# Fitting a nanobody to Ten1

The surface this nanobody covers is a patch of β-strands, bordered by a helix and by the loop near the target's N-terminus, where hydrophobic side chains mingle with polar and positively charged ones. It belongs to Ten1, a subunit of the CST complex, from Aureobasidium.

Target sequence: MSASSPLPSRLCSISQLPTLRSSDKVRFLGCVNHYDEATATLSLFHNFPTPQDRQIAQVDISQLLDTIDRQLLQIGAWINVVGYVTPSTSTNRIQVQAVIIWSAGAINLQQYETALVSRQTT

Starting nanobody: QVQLQESGGGLVQPGGSLRLSCAASGFTLSDYPMYWVRQAPEKGLEWVSTIFGGSNASYYKDSVKGRFTVSRDNAKNTLYLQMNSLKPEDAAQYYCAKGPPWGFGDVDEIESRGQGTQVTVSS

This is the structural model for those sequences.
């Protein structure tokens, strides 16, 4: 009898994803750097805590194609991802299988980054 | 000033239905993730459902999926929760809640919520 609030999807930064296990459920925000149409993969980044900590999340949206809003694919868009970490051979290139994505719109990055700091756990 | 007011709670028999409403003022409801959360006696606040801003995507706690439907009426700035096939374990105070743009329904991510409306299921 599980009562979770919400599904176990911990708020993470992209820079924290390499520390997580395969199949961990995660939630993070990132900026679209690139969309590879052939593989249905979004490349997302967030320069946090510093630009030197930059990581790229490779987010597979193939299971979402029939419902996705095309505005989410625009370079420079900020989007939220809920998904599962999948195996990767690179700590700088984290693979995520998306369950849901949605637009963050005109996000206040300072507010988001403050929330990340206050919720930092692994 | 953000305000949320829930209504539509009541007493129902197991298997019955209720529709909860949440009138929002001070913000445009469709611009933000909106949640239904509930609190039963002896339990903490529990996420039930989310409808995301900027899309029609919605997501549900597993135990209510298929029985509950979240929706909104943008013209009335009102959120709804249609609850069917109610069970005794659904009895709780139900709240609608507004999250930040990155929110998904974690209780630590609630920016505002209403006073709640009581749902009682006789067992």
């Amino acid at each position: 009898m599980s009562a979770s609030s919400p599904l176990p999807s911990r708020l993470c930064s992209i820079s924290q994803l390499p520390t997580l296990r395969s199949s961990d459920k995660v939630r993070f925000l990132g900026c679209v750097n690139h969309y590879d149409e052939a593989t249905a993969t979004l490349s997302l980044f967030h320069n946090f805590p510093t630009p030197q900590d930059r990581q790229i999340a490779q987010v597979d949206i193939s299971q979402l194609l029939d419902t996705i809003d095309r505005q989410l694919l625009q370079i420079g868009a900020w989007i939220n991802v809920v998904g599962y970490v999948t195996p990767s051979t690179s700590t700088n290139r984290i693979q995520v299988q998306a369950v849901i994505i949605w637009s963050a719109g005109a996000i206040n990055l300072q507010q988001y980054e403050t929330a990340l700091v206050s919720r930092q756990t692994t | 000033q953000v305000q949320l007011q829930e209504s539509g709670g009541g007493l129902v028999q197991p298997g019955g239905s209720l529709r909860l409403s949440c009138a929002a003022s001070g913000f445009t409801l469709s611009d933000y993730p909106m949640y239904w959360v509930r609190q039963a006696p002896e339990k903490g606040l529990e996420w039930v459902s989310t409808i995301f801003g900027g899309s029609n995507a919605s997501y549900y706690k597993d135990s209510v999926k298929g029985r509950f439907t979240v929706s909104r009426d943008n013209a009335k700035n009102t959120l709804y929760l249609q609850m069917n096939s109610l069970k005794p374990e659904d009895a709780a105070q139900y709240y609608c809640a507004k999250g930040p743009p990155w929110g998904f329904g974690d209780v630590d991510e609630i920016e505002s919520r209403g006073q709640g409306t009581q749902v009682t299921v006789s067992s």

All structures and outcomes here are predictions, and none has been checked by experiment. Residues are numbered sequentially along each chain, without an antibody scheme. Each variant is made from, and compared with, the best design so far, called the template. Substitutions are always in the binder, and both chains happen to have a Trp102.

## 1. F52W and W102L

In CDR2, Phe52 rests on target Ile100 and Trp102. In CDR3, binder Trp102 lies against target Leu11, Ile107, Gln111, Tyr112 and Ala115, and its backbone hydrogen-bonds to Arg27. What happens if the first grows while the second shrinks?

Computed binding goes down, and no reliable pose emerges. Leucine may cover too little of the tryptophan's site, but either substitution could be responsible.

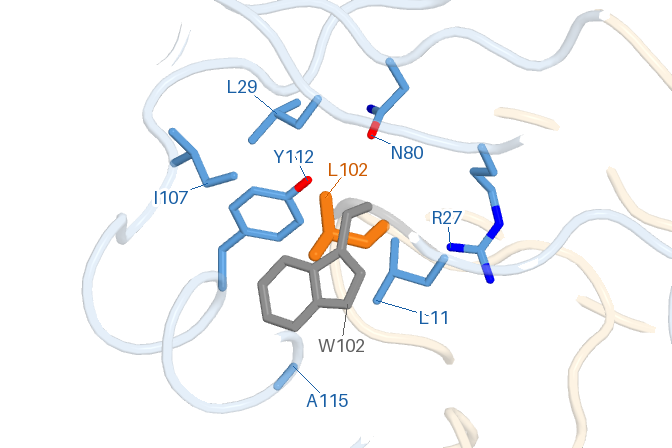
W102L laid onto the template's pose, with the old side chain gray, the new one orange, and target residues including Leu11, Ile107 and Tyr112 blue. Throughout, dashed lines are the polar contacts of just the one model drawn; some don't hold up in repeat predictions, and the text doesn't count them.

## 2. G103N

Binder Gly103 only grazes target Arg27 and Trp102. What does a small polar side chain do here?

It lowers computed binding and leaves the nanobody's placement uncertain. Perhaps space is tight, or the loop needs backbone angles that come easily only to glycine.

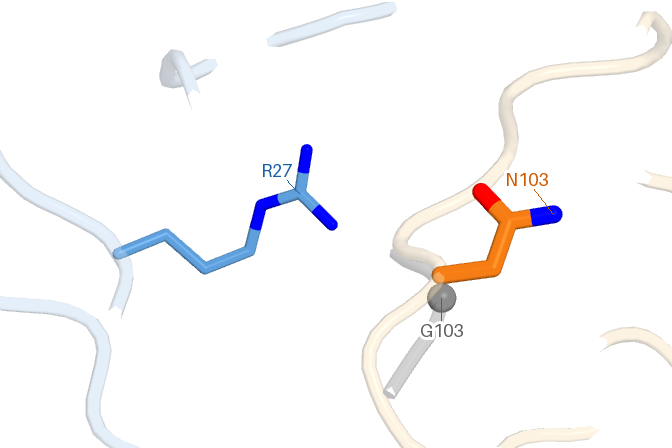
G103N beside target Arg27.

## 3. G103L

Does hydrophobic leucine suit that glycine's place at the edge of target Arg27 and Trp102?

Computed binding again falls below the template's. With no dependable pose the cause is unclear, though polarity alone seems not to be the issue.

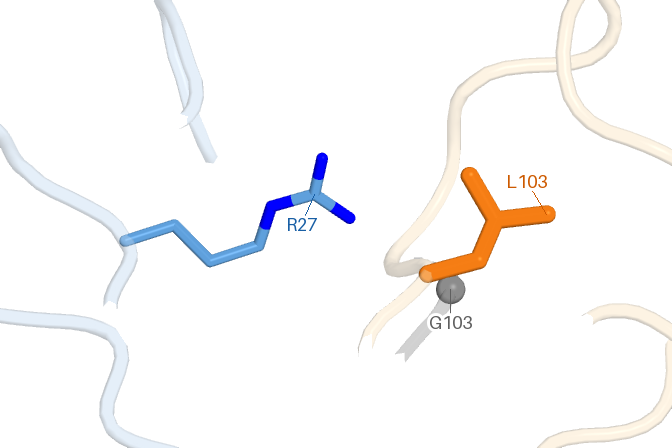
G103L beside target Arg27.

## 4. G103Y

Aromatic rings can stack on arginine and tryptophan, the target residues that Gly103 brushes. How does tyrosine fare?

Down goes computed binding, without a convincing pose. Polar, aliphatic and aromatic replacements all lose ground, which suggests that glycine's size or flexibility matters.

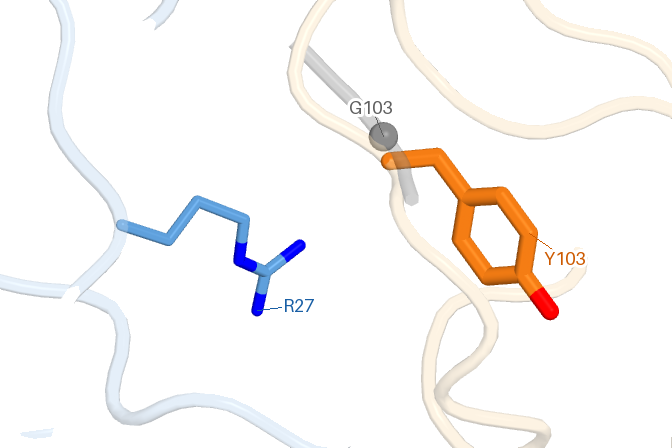
G103Y beside target Arg27.

## 5. P101S

Binder Pro101 hydrogen-bonds through its backbone to target Asn80. What follows when serine replaces the rigid ring?

Computed binding goes up, and this variant becomes the template. Ser101 keeps the Asn80 bond, touches target Ala104 and hydrogen-bonds to its backbone, while binder Trp102 gains a hydrogen bond to target Gln111. Unlike proline, serine can donate hydrogen bonds, which probably suits this exposed stretch of target backbone.

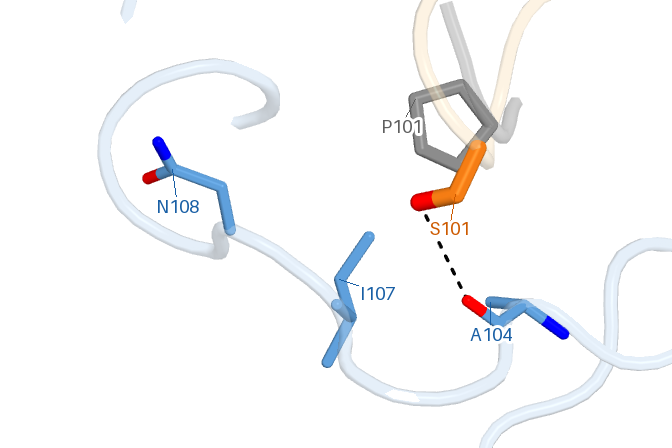
P101S with target Ala104, Ile107 and Asn108.

## 6. Y59L

Tyr59 in CDR2 leans on target Ile100. Does it matter if leucine takes over?

Computed binding hardly moves, so the template stays. Leu59 still meets Ile100, but the pose shifts, and binder Ser101 trades its contacts with target Asn80 and Ala104 for packing against Ile107. Those serine contacts apparently are not indispensable.

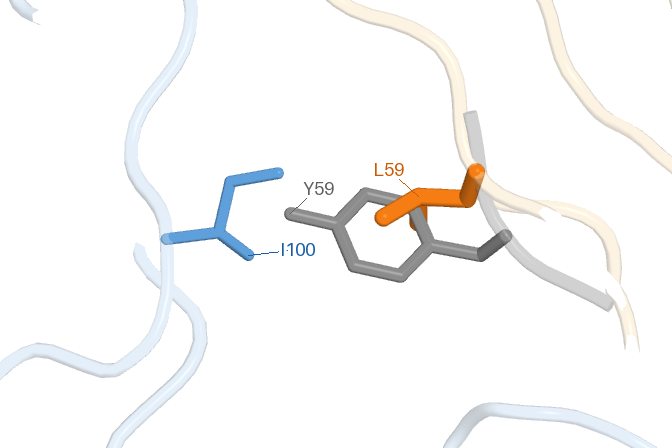
Y59L next to target Ile100.

## 7. S101Y

Binder Ser101 bonds to target Asn80 and Ala104. What if its hydroxyl is carried on a large ring?

Computed binding drops steeply, and the complex cannot be modelled with confidence. A plausible reading is that tyrosine is too bulky to sit so near the target's backbone.

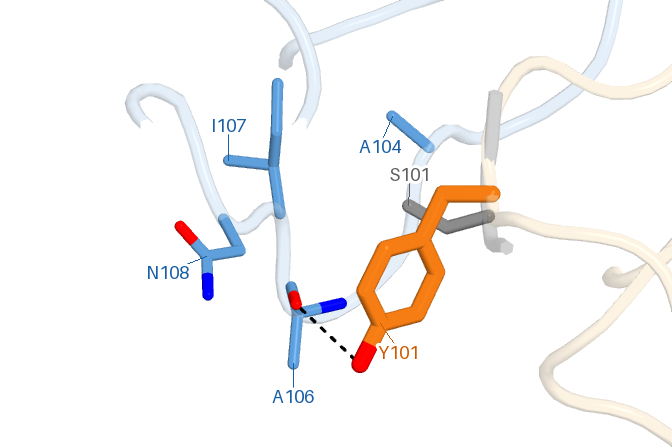
S101Y with target Ala104, Ala106, Ile107 and Asn108.

## 8. Y59I

How does β-branched isoleucine compare with binder Tyr59 against target Ile100?

The two are about level in computed binding, and tyrosine stays. Ile59 merely skims target Pro6 and Ile100. Elsewhere, binder Trp102, Asp106 and Glu109 lose contacts with target Gln111, Arg27 and Arg119, respectively. The contacts do not explain why this costs so little.

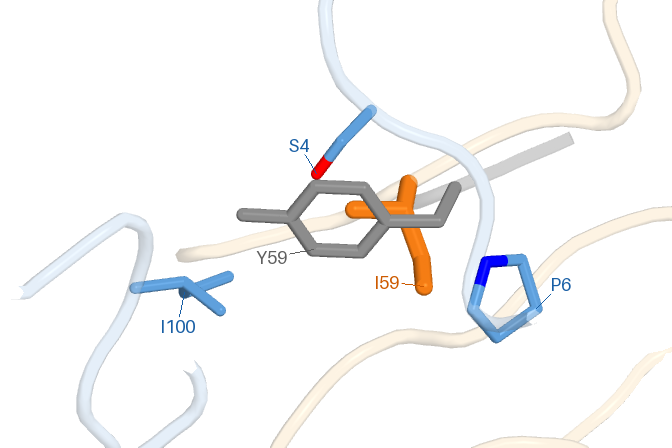
Y59I with target Ser4, Pro6 and Ile100.

## 9. S101T and W102M

Binder Ser101 holds target Asn80 and Ala104, while its neighbour Trp102 spans target Leu11, Ile107 and the helix. What comes of placing threonine and methionine there?

The result is a large fall in computed binding, with no trustworthy pose. Flexible methionine may be a poor substitute for a flat ring, or threonine's methyl may crowd the target; this variant cannot separate the two.

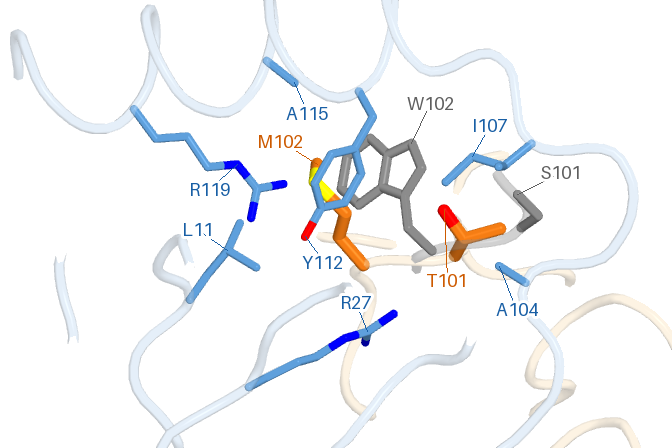
S101T and W102M among target residues including Leu11, Ala104, Ile107 and Tyr112.

## 10. W102N

Besides its broad packing, binder Trp102 hydrogen-bonds to target Gln111. Is asparagine, also a hydrogen-bond donor, a match for it?

Computed binding goes far down, and the pose is unresolved. Since this substitution stands alone, it points to the tryptophan's wide nonpolar face as the likely need.

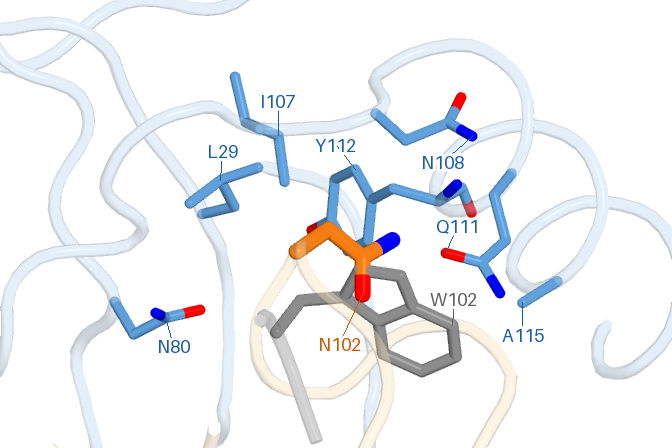
W102N laid onto the template's pose, near target Asn80, Ile107, Gln111 and Tyr112.

## 11. F104P

Binder Phe104 sits on the strands, against target Arg27, Val82, Ile100 and Trp102. What does a loop-stiffening proline do in its place?

It sends computed binding sharply down, and no clear docking remains. Proline probably leaves this patch uncovered and may also distort CDR3.

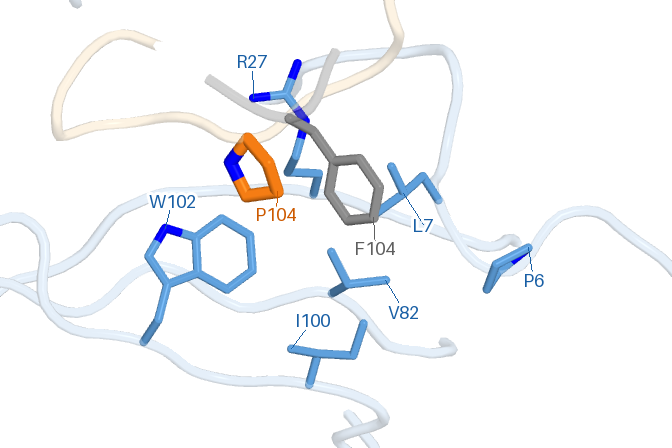
F104P with target residues including Arg27, Val82, Ile100 and Trp102.

## 12. W102E

Binder Trp102 occupies a largely nonpolar site, yet its backbone bonds to the target's positively charged Arg27. How is glutamate received?

Computed binding plunges, with no credible pose to inspect. Burying a charge is costly, and, as with asparagine, the ring's packing is presumably missed.

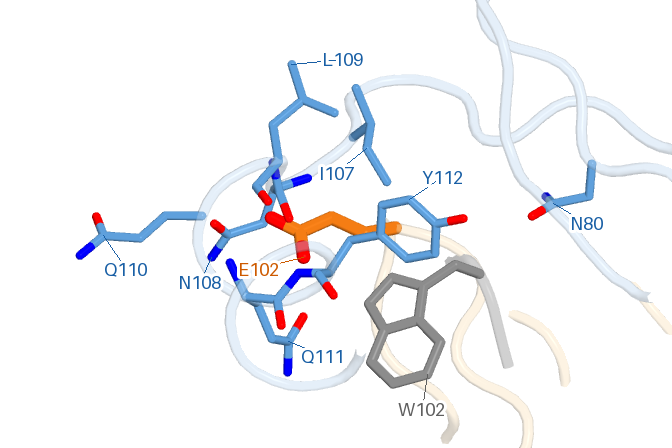
W102E laid onto the template's pose, near target Asn80, Ile107, Gln111 and Tyr112.

## 13. G53P and F104Y

Gly53 in CDR2 has no lasting contact with Ten1, whereas binder Phe104 covers target Arg27, Val82, Ile100 and Trp102. What do proline and tyrosine do together?

Computed binding rises, and both enter the template. Pro53 reaches target Trp102, and Tyr104 exchanges Ile100 for target Leu7 while keeping its other partners. Framework Trp47 gains contact with target Ser5, though binder Trp102 loses its hydrogen bond to Gln111. Added packing or a stiffer CDR2 may help, but neither substitution can be credited alone.

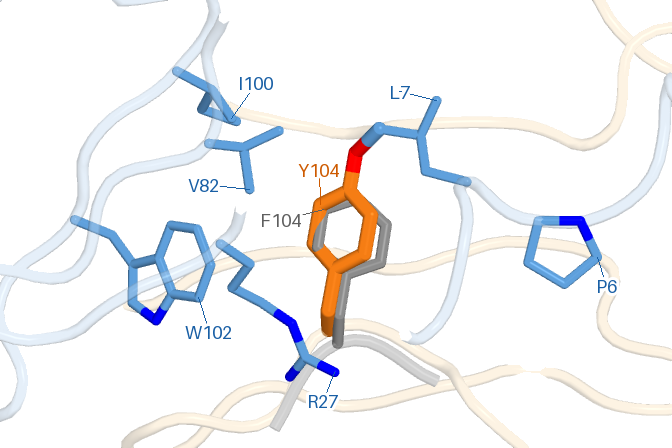
F104Y with target residues including Leu7, Arg27, Val82 and Trp102.

## 14. S58T

Binder Ser58 makes no consistent contact with the target. Does an extra methyl group register?

Computed binding is essentially unchanged, and serine stays. Thr58 does not engage Ten1 either, which is the likely reason.

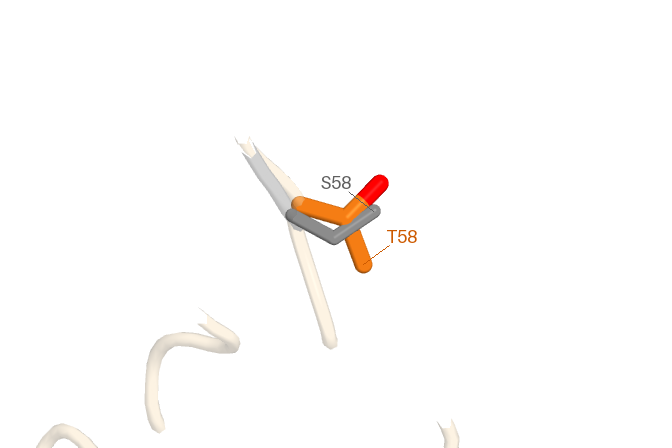
S58T, with no target residue close enough to draw.

## 15. D108W

Binder Asp108 lightly touches target Arg119. What happens when a big aromatic side chain replaces this acid?

Computed binding holds steady, as does the template. Trp108 settles against target Leu11, Ala115 and Arg119, but binder Glu109 loses its packing and salt bridge with Arg119. Gain and loss may cancel.

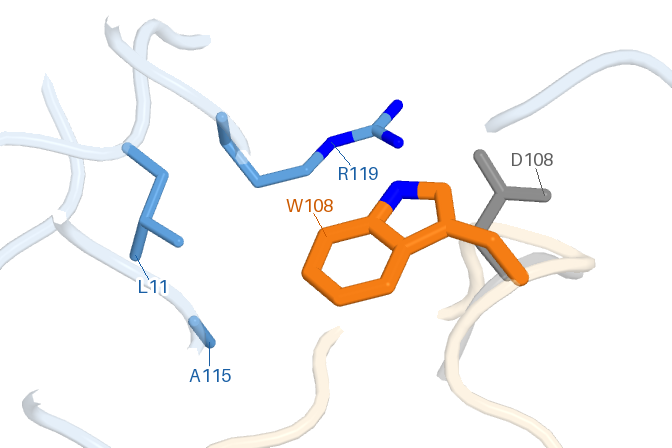
D108W with target Leu11, Ala115 and Arg119.

## 16. G103L and E111R

Binder Gly103 still grazes target Arg27 and Trp102, and binder Glu111 hydrogen-bonds to target Gln111. How does this template take leucine together with a charge reversal?

Computed binding goes down a long way, and the pose becomes uncertain. G103L was unfavorable alone and probably contributes. Arginine may add repulsion near the target's own arginines, but its effect is not isolated.

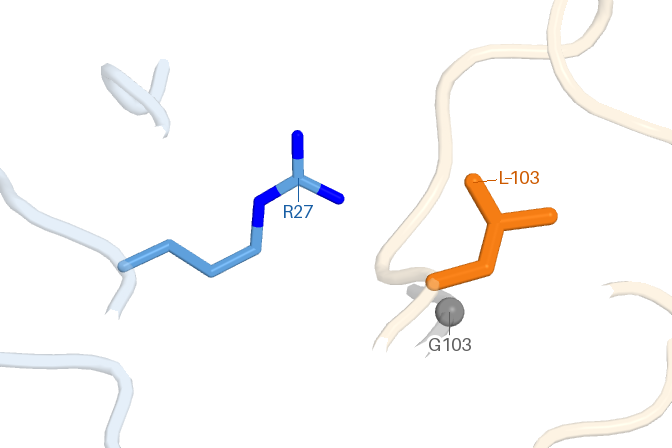
G103L next to target Arg27.

## 17. P100F

Binder Pro100 scarcely reaches target Gln111. What does the larger phenylalanine change?

Computed binding goes up, and P100F joins the template. Phe100 lies against Gln111, which regains its hydrogen bond with binder Trp102 and loses the one with binder Glu111. Pro33 in CDR1 now meets target Trp102. The ring's reach, or release from proline's constraint, may seat the loops better.

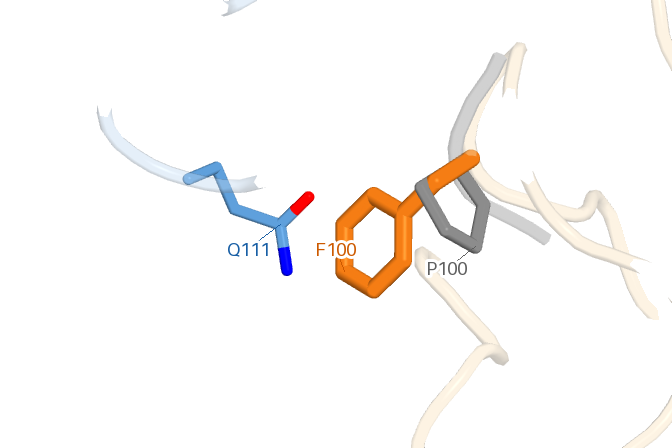
P100F beside target Gln111.

## 18. F100Q and D108Y

Binder Phe100 rests on target Gln111, and in this template binder Asp108 forms a salt bridge with target Arg119. What if they become glutamine and tyrosine?

Computed binding declines, so neither is kept. Gln100 only brushes Gln111, and Tyr108 finds no stable partner. Binder Trp102 loses its bond to Gln111, and binder Asp106 its salt bridges to target Arg27 and Arg119. Lost packing and lost charge pairing could both contribute.

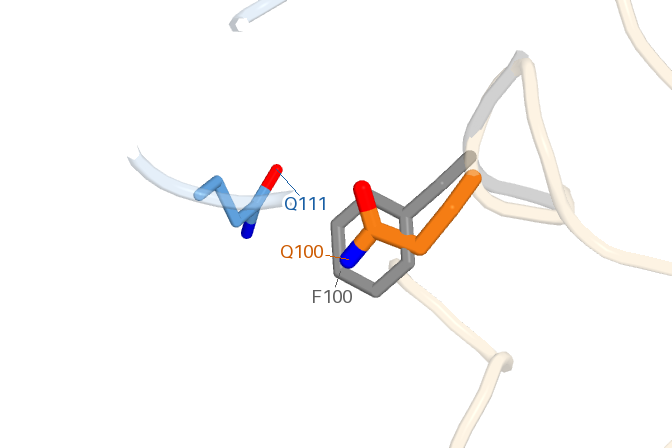
F100Q beside target Gln111.

## What Ten1 asks of a binder

The best design carries G53P, P100F, P101S and F104Y. Its computed binding is far above the starting design's, and its interface is predicted with moderate confidence.

Final sequence: QVQLQESGGGLVQPGGSLRLSCAASGFTLSDYPMYWVRQAPEKGLEWVSTIFPGSNASYYKDSVKGRFTVSRDNAKNTLYLQMNSLKPEDAAQYYCAKGFSWGYGDVDEIESRGQGTQVTVSS

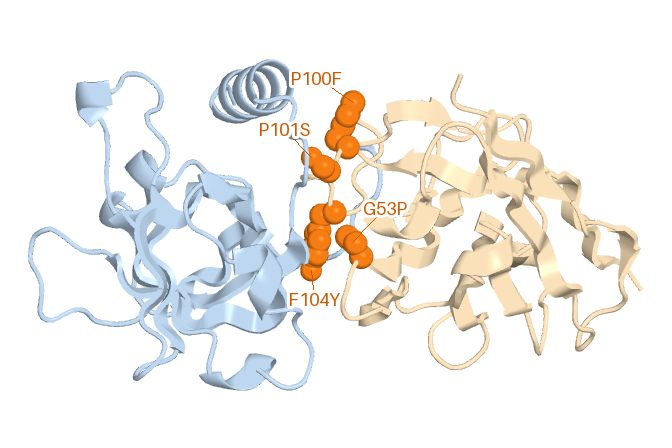
The final complex, with Ten1 pale blue, the nanobody pale orange and the side chains that differ from the start as orange spheres.

The predictions favor an interface carried by CDR3. They prefer phenylalanine at 100 against target Gln111, a small hydrogen-bond donor at 101 beside Asn80 and Ala104, and tryptophan at 102 against Ile107, Tyr112 and Ala115. Glycine follows at 103, then an aromatic ring at 104 over target Arg27, Val82 and Trp102.

Around this core, binder Asp106, Asp108 and Glu109 offer negative charge to target Arg27 and Arg119. Binder Pro33, Phe52, Pro53 and Ala57 give nonpolar cover to the patch formed by target Ile100 and Trp102, while framework Trp47 meets the N-terminal loop. Binder positions 58 and 59 tolerate the substitutions tried, and 108 accepts tryptophan without net gain.

The predictions argue against a side chain at 103, a bulky one at 101, a smaller polar or charged one at 102, and proline at 104.